# Editing a minibinder against Clostridium citrate lyase holo-[acyl-carrier protein] synthase

The binder covers a mostly helical surface on its target, citrate lyase holo-[acyl-carrier protein] synthase from Clostridium. The target's N-terminal helix presents leucines flanked by charged side chains, and a nearby loop and a stretch near the C-terminus complete the site. The 65-residue minibinder meets this surface mainly with its first and third helices.

Target sequence: MNRDLLIVGKKILVAKEKRYLKRLNFSENSNCIIELSLNVPGIPKVGPMWKLVFRLCVKAIEENIPSQLLFSDVNIAGYYAVFNSYISLTETKIRSCLIEEEAEWGRLVDIDCFKDNKKISRKDIGLKERKCMICSNPNSVCIGKHLHSVEELRKKAEVICKNLKWR

Starting binder: MSLRELIIEVLRLNTRYFRPEGSGLGDKAEDVLREFIASGAEDEDSPEVQYARRAANSFIEIVLQ

Co-folded model of the target and the binder:
């Protein structure tokens, strides 16, 4: 059956669990944590198109949010970075949402913001939940009801990346 | 790895990584998989085995999203 896919999936889950521990490690000495990850459906989660998206987002964070890169990594779960933001949690979240909303690749990144290990949501600052990558439903509806296959989601993500390459 | 062993691993991963967030397999799918394990069903044509395979495949899709 899909034993090999489950083994890969387990490795991805373990890698993501290590991100949580890494974020906790940096929180003690940080004003506000920015956690950057990619929204890459399926496997592989590493490659030239995802690396480009990651580097563009790192650049956007550095240009728009007074911050310091603390850690970056690439593994089976994809690209990952942690920043210490020097401005308030609310302002960090506002600017992070602007990057996600304005960039062509913005739907392919998750820029999460924490203070004292507590995540701030879009709702907390009066913003609407992000839309699904494929349709106009709120993202939580499509994920919660599993409305789109990994293959459908990946094809959409790859189309977004393809448009970047022509530049 | 047998189908039964695969399903045990699916349930363990769902409990560890998804249930705390209210995500992953739904309650119905979890109940079906637990019943499958308890039954010891092995007939590939049985509804229990076919449903267990579909639920496992759905879980793998969730993990790979």
């Amino acid at each position: 059956m899909n034993r090999d896919l489950l083994i890969v999936g387990k490795k991805i889950l373990v890698a993501k669990e290590k991100r949580y521990l890494k974020r906790l490690n940096f929180s003690e000495n940080s004003n506000c944590i920015i956690e950057l990850s990619l929204n890459v459906p399926g496997i592989p989660k590493v490659g030239p198109m995802w690396k480009l998206v990651f580097r563009l987002c790192v650049k956007a964070i550095e240009e728009n949010i007074p911050s310091q890169l603390l850690f970056s990594d690439v593994n089976i779960a994809g690209y990952y970075a942690v920043f210490n933001s020097y401005i308030s949690l609310t302002e960090t979240k506002i600017r992070s949402c602007l990057i996600e909303e304005e960039a062509e690749w913005g739907r392919l990144v998750d820029i999460d913001c924490f203070k004292d290990n507590k995540k701030i949501s879009r709702k907390d600052i009066g913003l609407k939940e992000r839309k699904c990558m494929i349709c106009s439903n709120p993202n939580s509806v499509c994920i919660g009801k599993h409305l789109h296959s990994v293959e459908e989601l990946r094809k959409k993500a790859e189309v977004i990346c393809k448009n970047l390459k022509w530049r | 790895m047998s189908l039964r062993e695969l399903i045990i691993e699916v349930l363990r991963l769902n409990t560890r990584y998804f249930r705390p967030e209210g995500s992953g397999l739904g309650d119905k799918a979890e109940d079906v998989l637990r019943e499958f394990i308890a039954s010891g069903a092995e007939d590939e044509d049985s509804p229990e085995v076919q449903y267990a395979r579909r639920a496992a495949n759905s879980f793998i899709e969730i993990v790979l999203q």

Nothing here is measured in a lab: the structures and the effect of each edit are computed predictions. Each trial edits the parent sequence, meaning the best design so far, and is compared with it.

## Trial 1: L64V

Binder Leu64, at the end of helix 3, rests against target Leu5, while its backbone hydrogen-bonds to target Gly42 and Lys45. After L64V, the predicted interface is much less stable, and the edit is dropped.

Valine keeps the Leu5 and Lys45 contacts but loses the Gly42 bond. Elsewhere, binder Leu13 and Phe59 leave target Leu6, and binder Glu61 loses its hydrogen bond to target Val150. A β-branched side chain may fit this helix end poorly and disturb how the binder sits.

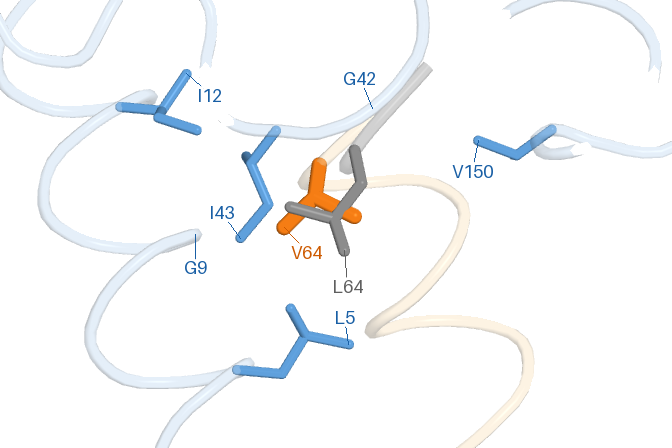
L64V near target Leu5, Gly42 and Val150, with the old side chain gray, the new one orange and target residues blue. The close-ups each come from a single predicted structure, whose polar contacts are dashed; some don't hold up in repeat predictions, and the text doesn't count them.

## Trial 2: R12Q

Binder Arg12, in helix 1, makes no lasting contact with the target. R12Q seems to leave predicted affinity intact. Glutamine finds no partner either, which may explain why losing the charge matters little here. The parent sequence keeps arginine.

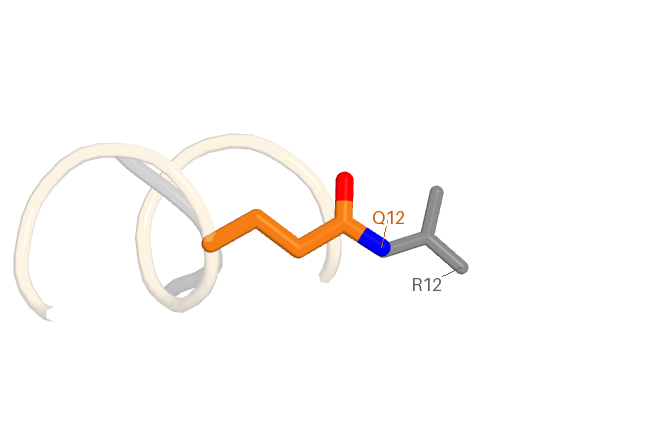
R12Q, with no target residue close enough to draw.

## Trial 3: L13Y

Binder Leu13, in helix 1, lies against target Leu6, Lys10 and Leu13. Checked in silico, L13Y looks like an upgrade, and it joins the parent sequence.

The pose shifts, and tyrosine meets target Leu13, Val14 and Glu17, farther along the helix. Binder Val10, Tyr17 and Asn57 gain packing against target Lys10, Lys16 and Leu5, respectively, although some contacts go, including the hydrogen bond from binder Tyr17 to target Glu17. The benefit may come from both the broad ring and the new seating.

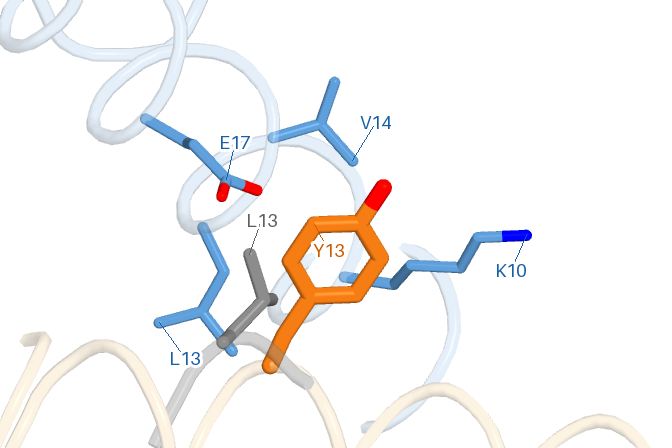
L13Y, with the old binder laid onto the new pose, beside target Lys10, Leu13, Val14 and Glu17.

## Trial 4: R12Q

The same edit now meets a parent sequence carrying Tyr13, in which binder Arg12 still has no regular target partner. The modelled interface after R12Q is far less stable, so arginine stays.

The variant cannot be placed reliably on the target, and direct contacts do not explain why. An edit that looks harmless in one sequence need not be harmless in a close relative.

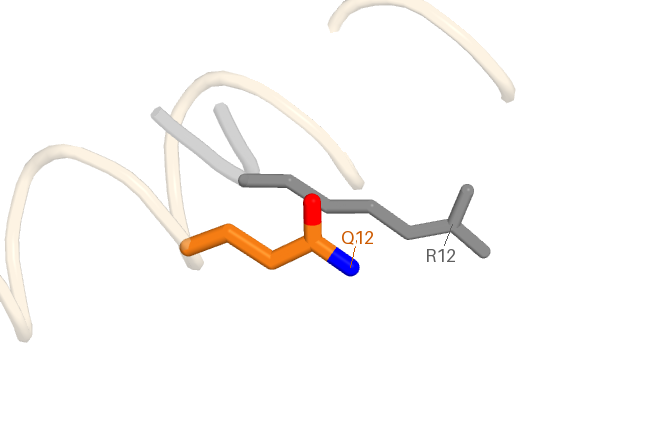
R12Q, with no target residue within drawing distance.

## Trial 5: R53L

Binder Arg53, in helix 3, touches target Met1 and Leu6. R53L seems to diminish predicted affinity and is set aside.

Leucine retains only the Leu6 contact, and binder Val10, Ile60 and Val63 each lose some packing. A long side chain with a polar tip may suit the target's exposed N-terminus better.

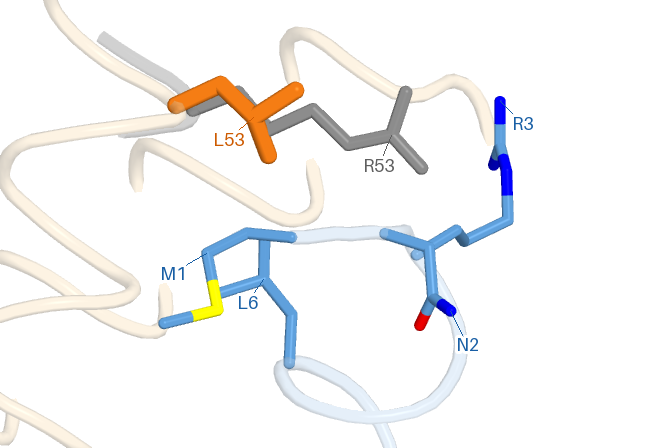
R53L beside target Met1, Asn2, Arg3 and Leu6.

## Trial 6: L6Y

Binder Leu6, in helix 1, nestles against target Arg3 and Leu6. In silico, L6Y looks like a large downgrade, and leucine is retained.

No trustworthy pose emerges, so there are no new contacts to read. The ring is perhaps too bulky for the space between the helices.

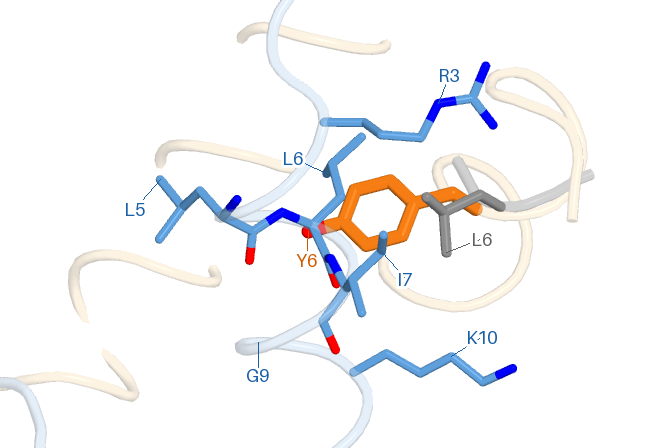
L6Y, with the variant laid onto the earlier design's pose, near target Arg3, Leu6, Ile7 and Lys10.

## Trial 7: L3E

Binder Leu3, early in helix 1, leans on target Arg3. With L3E, the computed interface is much less stable, and the edit is discarded.

Glutamate might be expected to pair with arginine, but it only grazes Arg3, and binder Val10 loses target Lys10. Nonpolar contact with the arginine's long side chain probably matters more here than an opposite charge.

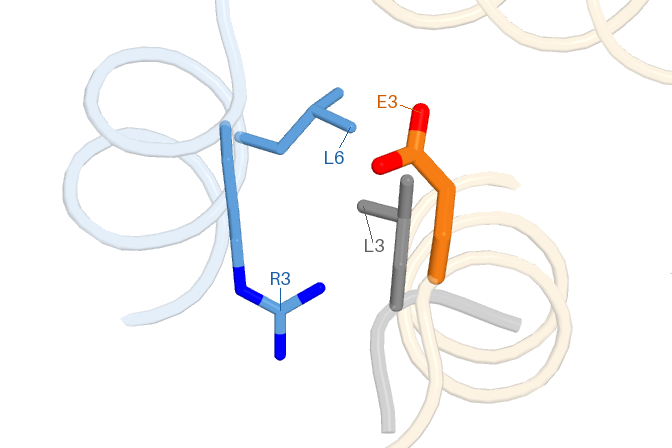
L3E beside target Arg3 and Leu6.

## Trial 8: L64K

In the current parent sequence, binder Leu64 makes a backbone-to-backbone hydrogen bond with target Gly42. L64K appears to cut predicted affinity sharply and is not kept.

Lysine preserves that bond, and its backbone adds another to target Lys45. However, binder Asn57 and Ile60 both come away from target Leu5, and binder Val10 from target Lys10. A positive charge may sit badly between Leu5 and Lys45, outweighing the extra hydrogen bonding.

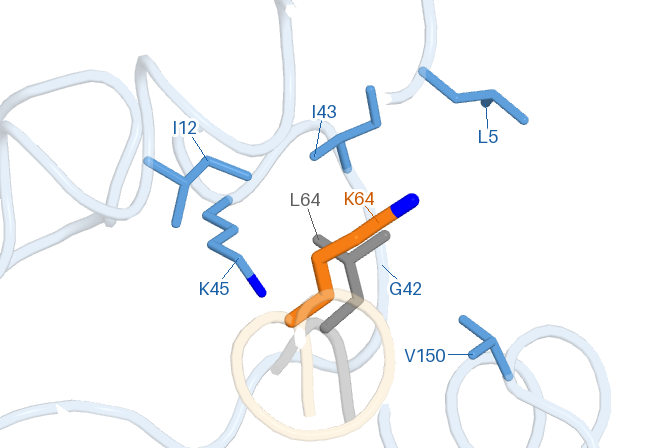
L64K among target Leu5, Ile12, Gly42, Ile43, Lys45 and Val150.

## Trial 9: N14L

Binder Asn14, in helix 1, only brushes target Leu13. By computation, N14L looks like an upgrade, and it is carried forward.

The new leucine settles against target Leu13. Replacing a polar amide with hydrocarbon likely covers this nonpolar spot more fully.

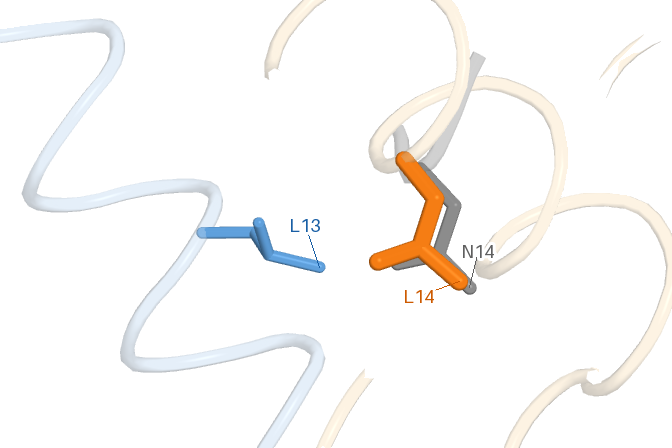
N14L beside target Leu13.

## Trial 10: N57L

Binder Asn57, in helix 3, contacts target Leu5. The modelled interface after N57L is plausibly as stable as before, and asparagine remains.

Leucine reaches target Asn2, Leu5 and Leu6, and further packing appears elsewhere. The contacts do not explain why this brings no gain.

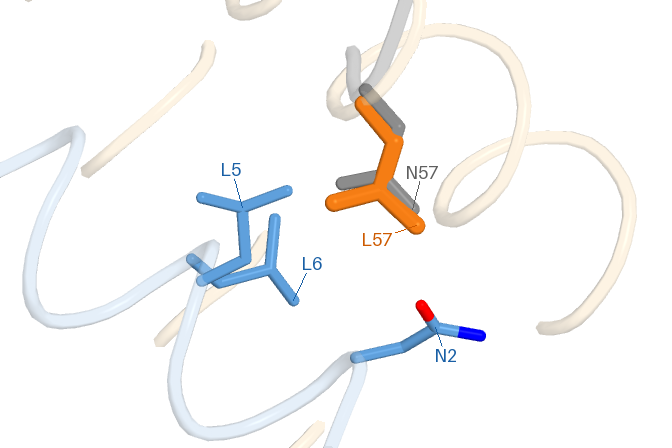
N57L beside target Asn2, Leu5 and Leu6.

## Trial 11: E61D

Binder Glu61, in helix 3, makes only glancing contact with target Leu5 and Val150. E61D seems to leave expected affinity unchanged and is not adopted. Aspartate has the same charge and the same faint contacts, so the shorter reach probably costs little.

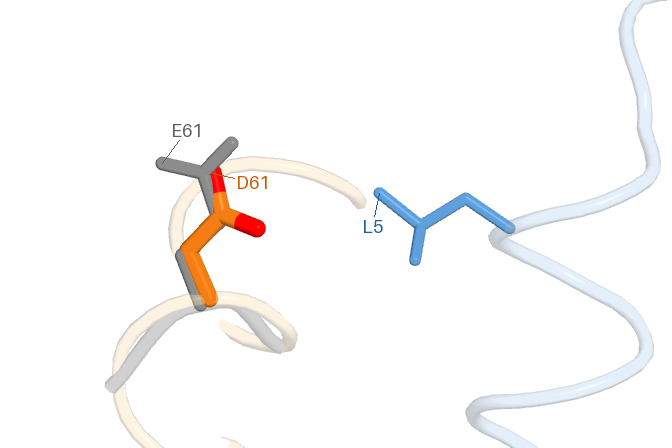
E61D near target Leu5.

## Trial 12: P20R

Binder Pro20, at the far end of helix 1, has no persistent target contact. Checked computationally, P20R looks like an improvement and enters the parent sequence.

Arginine lies against target Glu17 and Tyr20 and forms a salt bridge with Glu17. Its length and positive charge plausibly extend the interface to a patch that proline cannot reach.

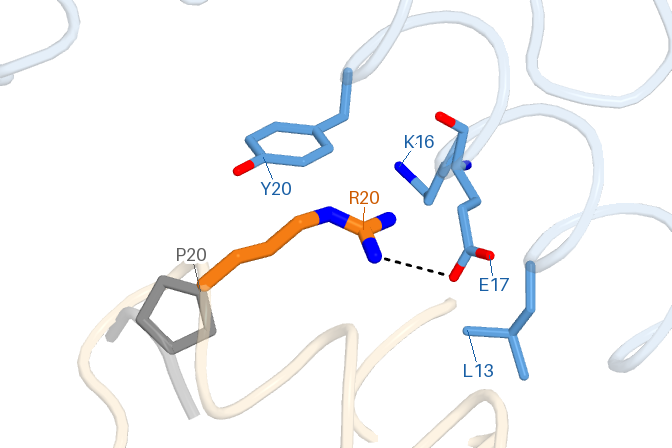
P20R with target Leu13, Lys16, Glu17 and Tyr20.

## Trial 13: R53E

Binder Arg53 now rests on target Met1 and Asn2. After R53E, the predicted interface is about as stable as before, and the parent sequence stands.

Glutamate touches target Met1 and Leu6. Since charge reversal is tolerated where leucine, in an earlier parent sequence, is not, polarity or contact with Met1 may count for more than the sign of the charge.

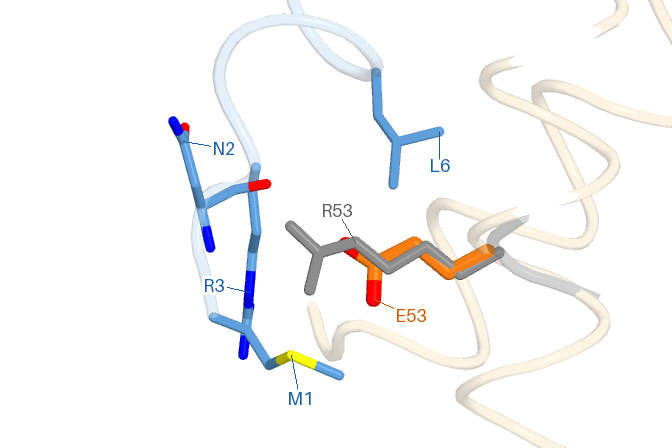
R53E beside target Met1, Asn2, Arg3 and Leu6.

## Trial 14: E9Q

Binder Glu9, in helix 1, forms a salt bridge with target Lys10. E9Q seems to preserve computed affinity. Glutamine hydrogen-bonds to the same lysine, suggesting that a neutral polar partner is enough. Glutamate stays in the parent sequence.

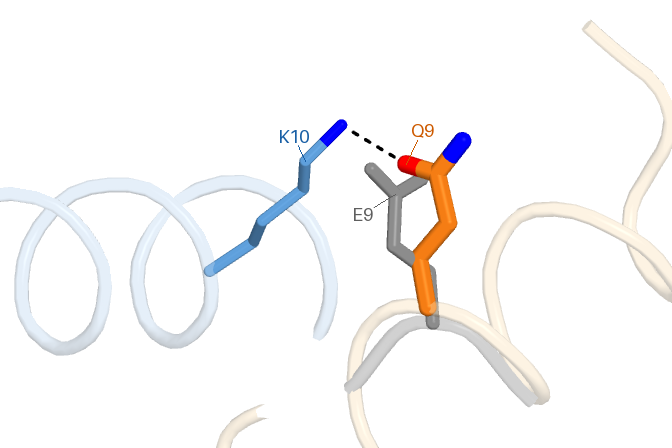
E9Q beside target Lys10.

## Trial 15: Q50A

Binder Gln50, in helix 3, does not consistently touch the target. In silico, Q50A looks like a wash and is left out. Alanine also stays clear, so this side chain probably contributes little to the interface.

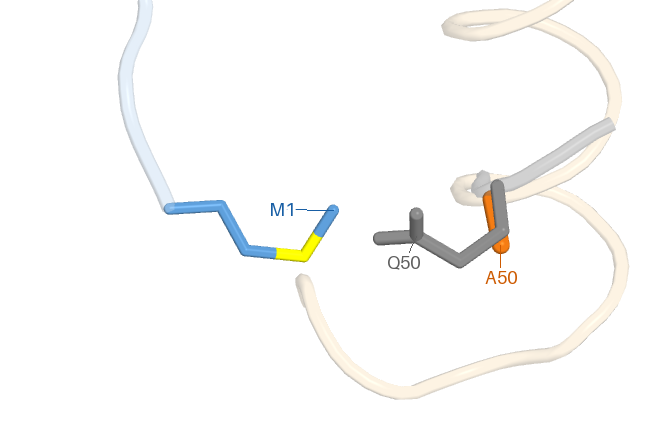
Q50A near target Met1.

## Trial 16: L3I

Binder Leu3 still lies against target Arg3. The modelled interface after L3I is plausibly just as stable, and leucine stays. Isoleucine keeps the packing that glutamate gives up, consistent with a preference for a nonpolar side chain here.

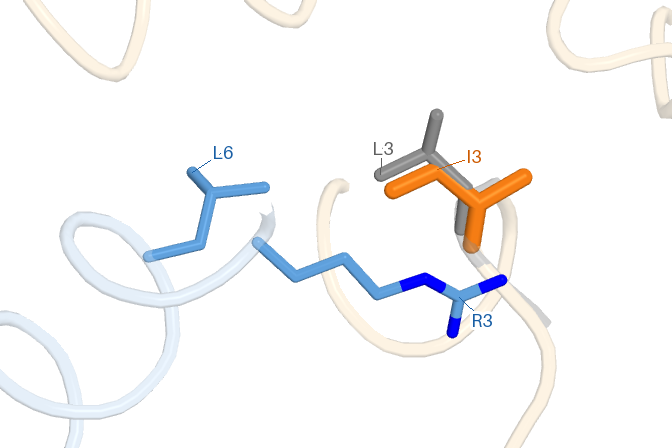
L3I beside target Arg3 and Leu6.

## The final design: L13Y/N14L/P20R

The best design carries L13Y/N14L/P20R. Its interface is confidently modelled and predicted to be far better than the starting one.

Final sequence: MSLRELIIEVLRYLTRYFRREGSGLGDKAEDVLREFIASGAEDEDSPEVQYARRAANSFIEIVLQ

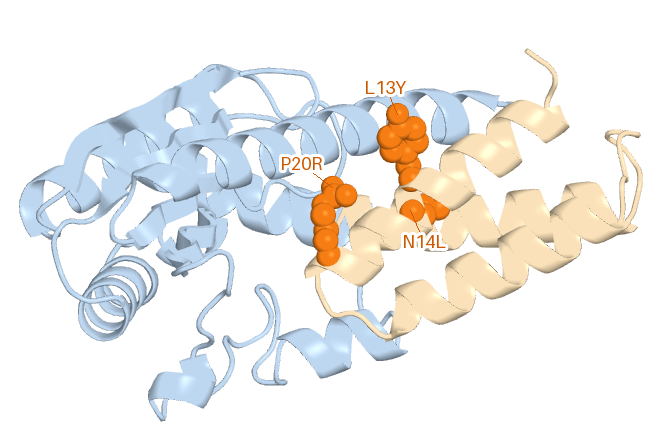
The whole final complex, with the target pale blue, the binder pale orange and the L13Y/N14L/P20R side chains as orange spheres.

## What this target wants from a binder

The predictions favor fuller coverage of the target helix from Leu13 to Tyr20. On the binder, that means tyrosine at 13 across target Leu13, Val14 and Glu17, leucine at 14 against target Leu13, and arginine at 20, which joins binder Arg16 in pairing with target Glu17.

Toward the target's N-terminus, they favor leucine or isoleucine at binder position 3, leucine at 6, a polar partner for target Lys10 at 9, and arginine or glutamate at 53. In helix 3, binder Ile60 and Val63 supply nonpolar packing, though neither is varied, and Leu64 holds its backbone against target Gly42. Binder positions 50, 57 and 61 tolerate the edits tried.

The predictions disfavor glutamate at binder position 3, tyrosine at 6, leucine at 53, and valine or lysine at 64. Once binder Tyr13 is present, they also favor keeping Arg12 over glutamine, even though it has no lasting contact with the target.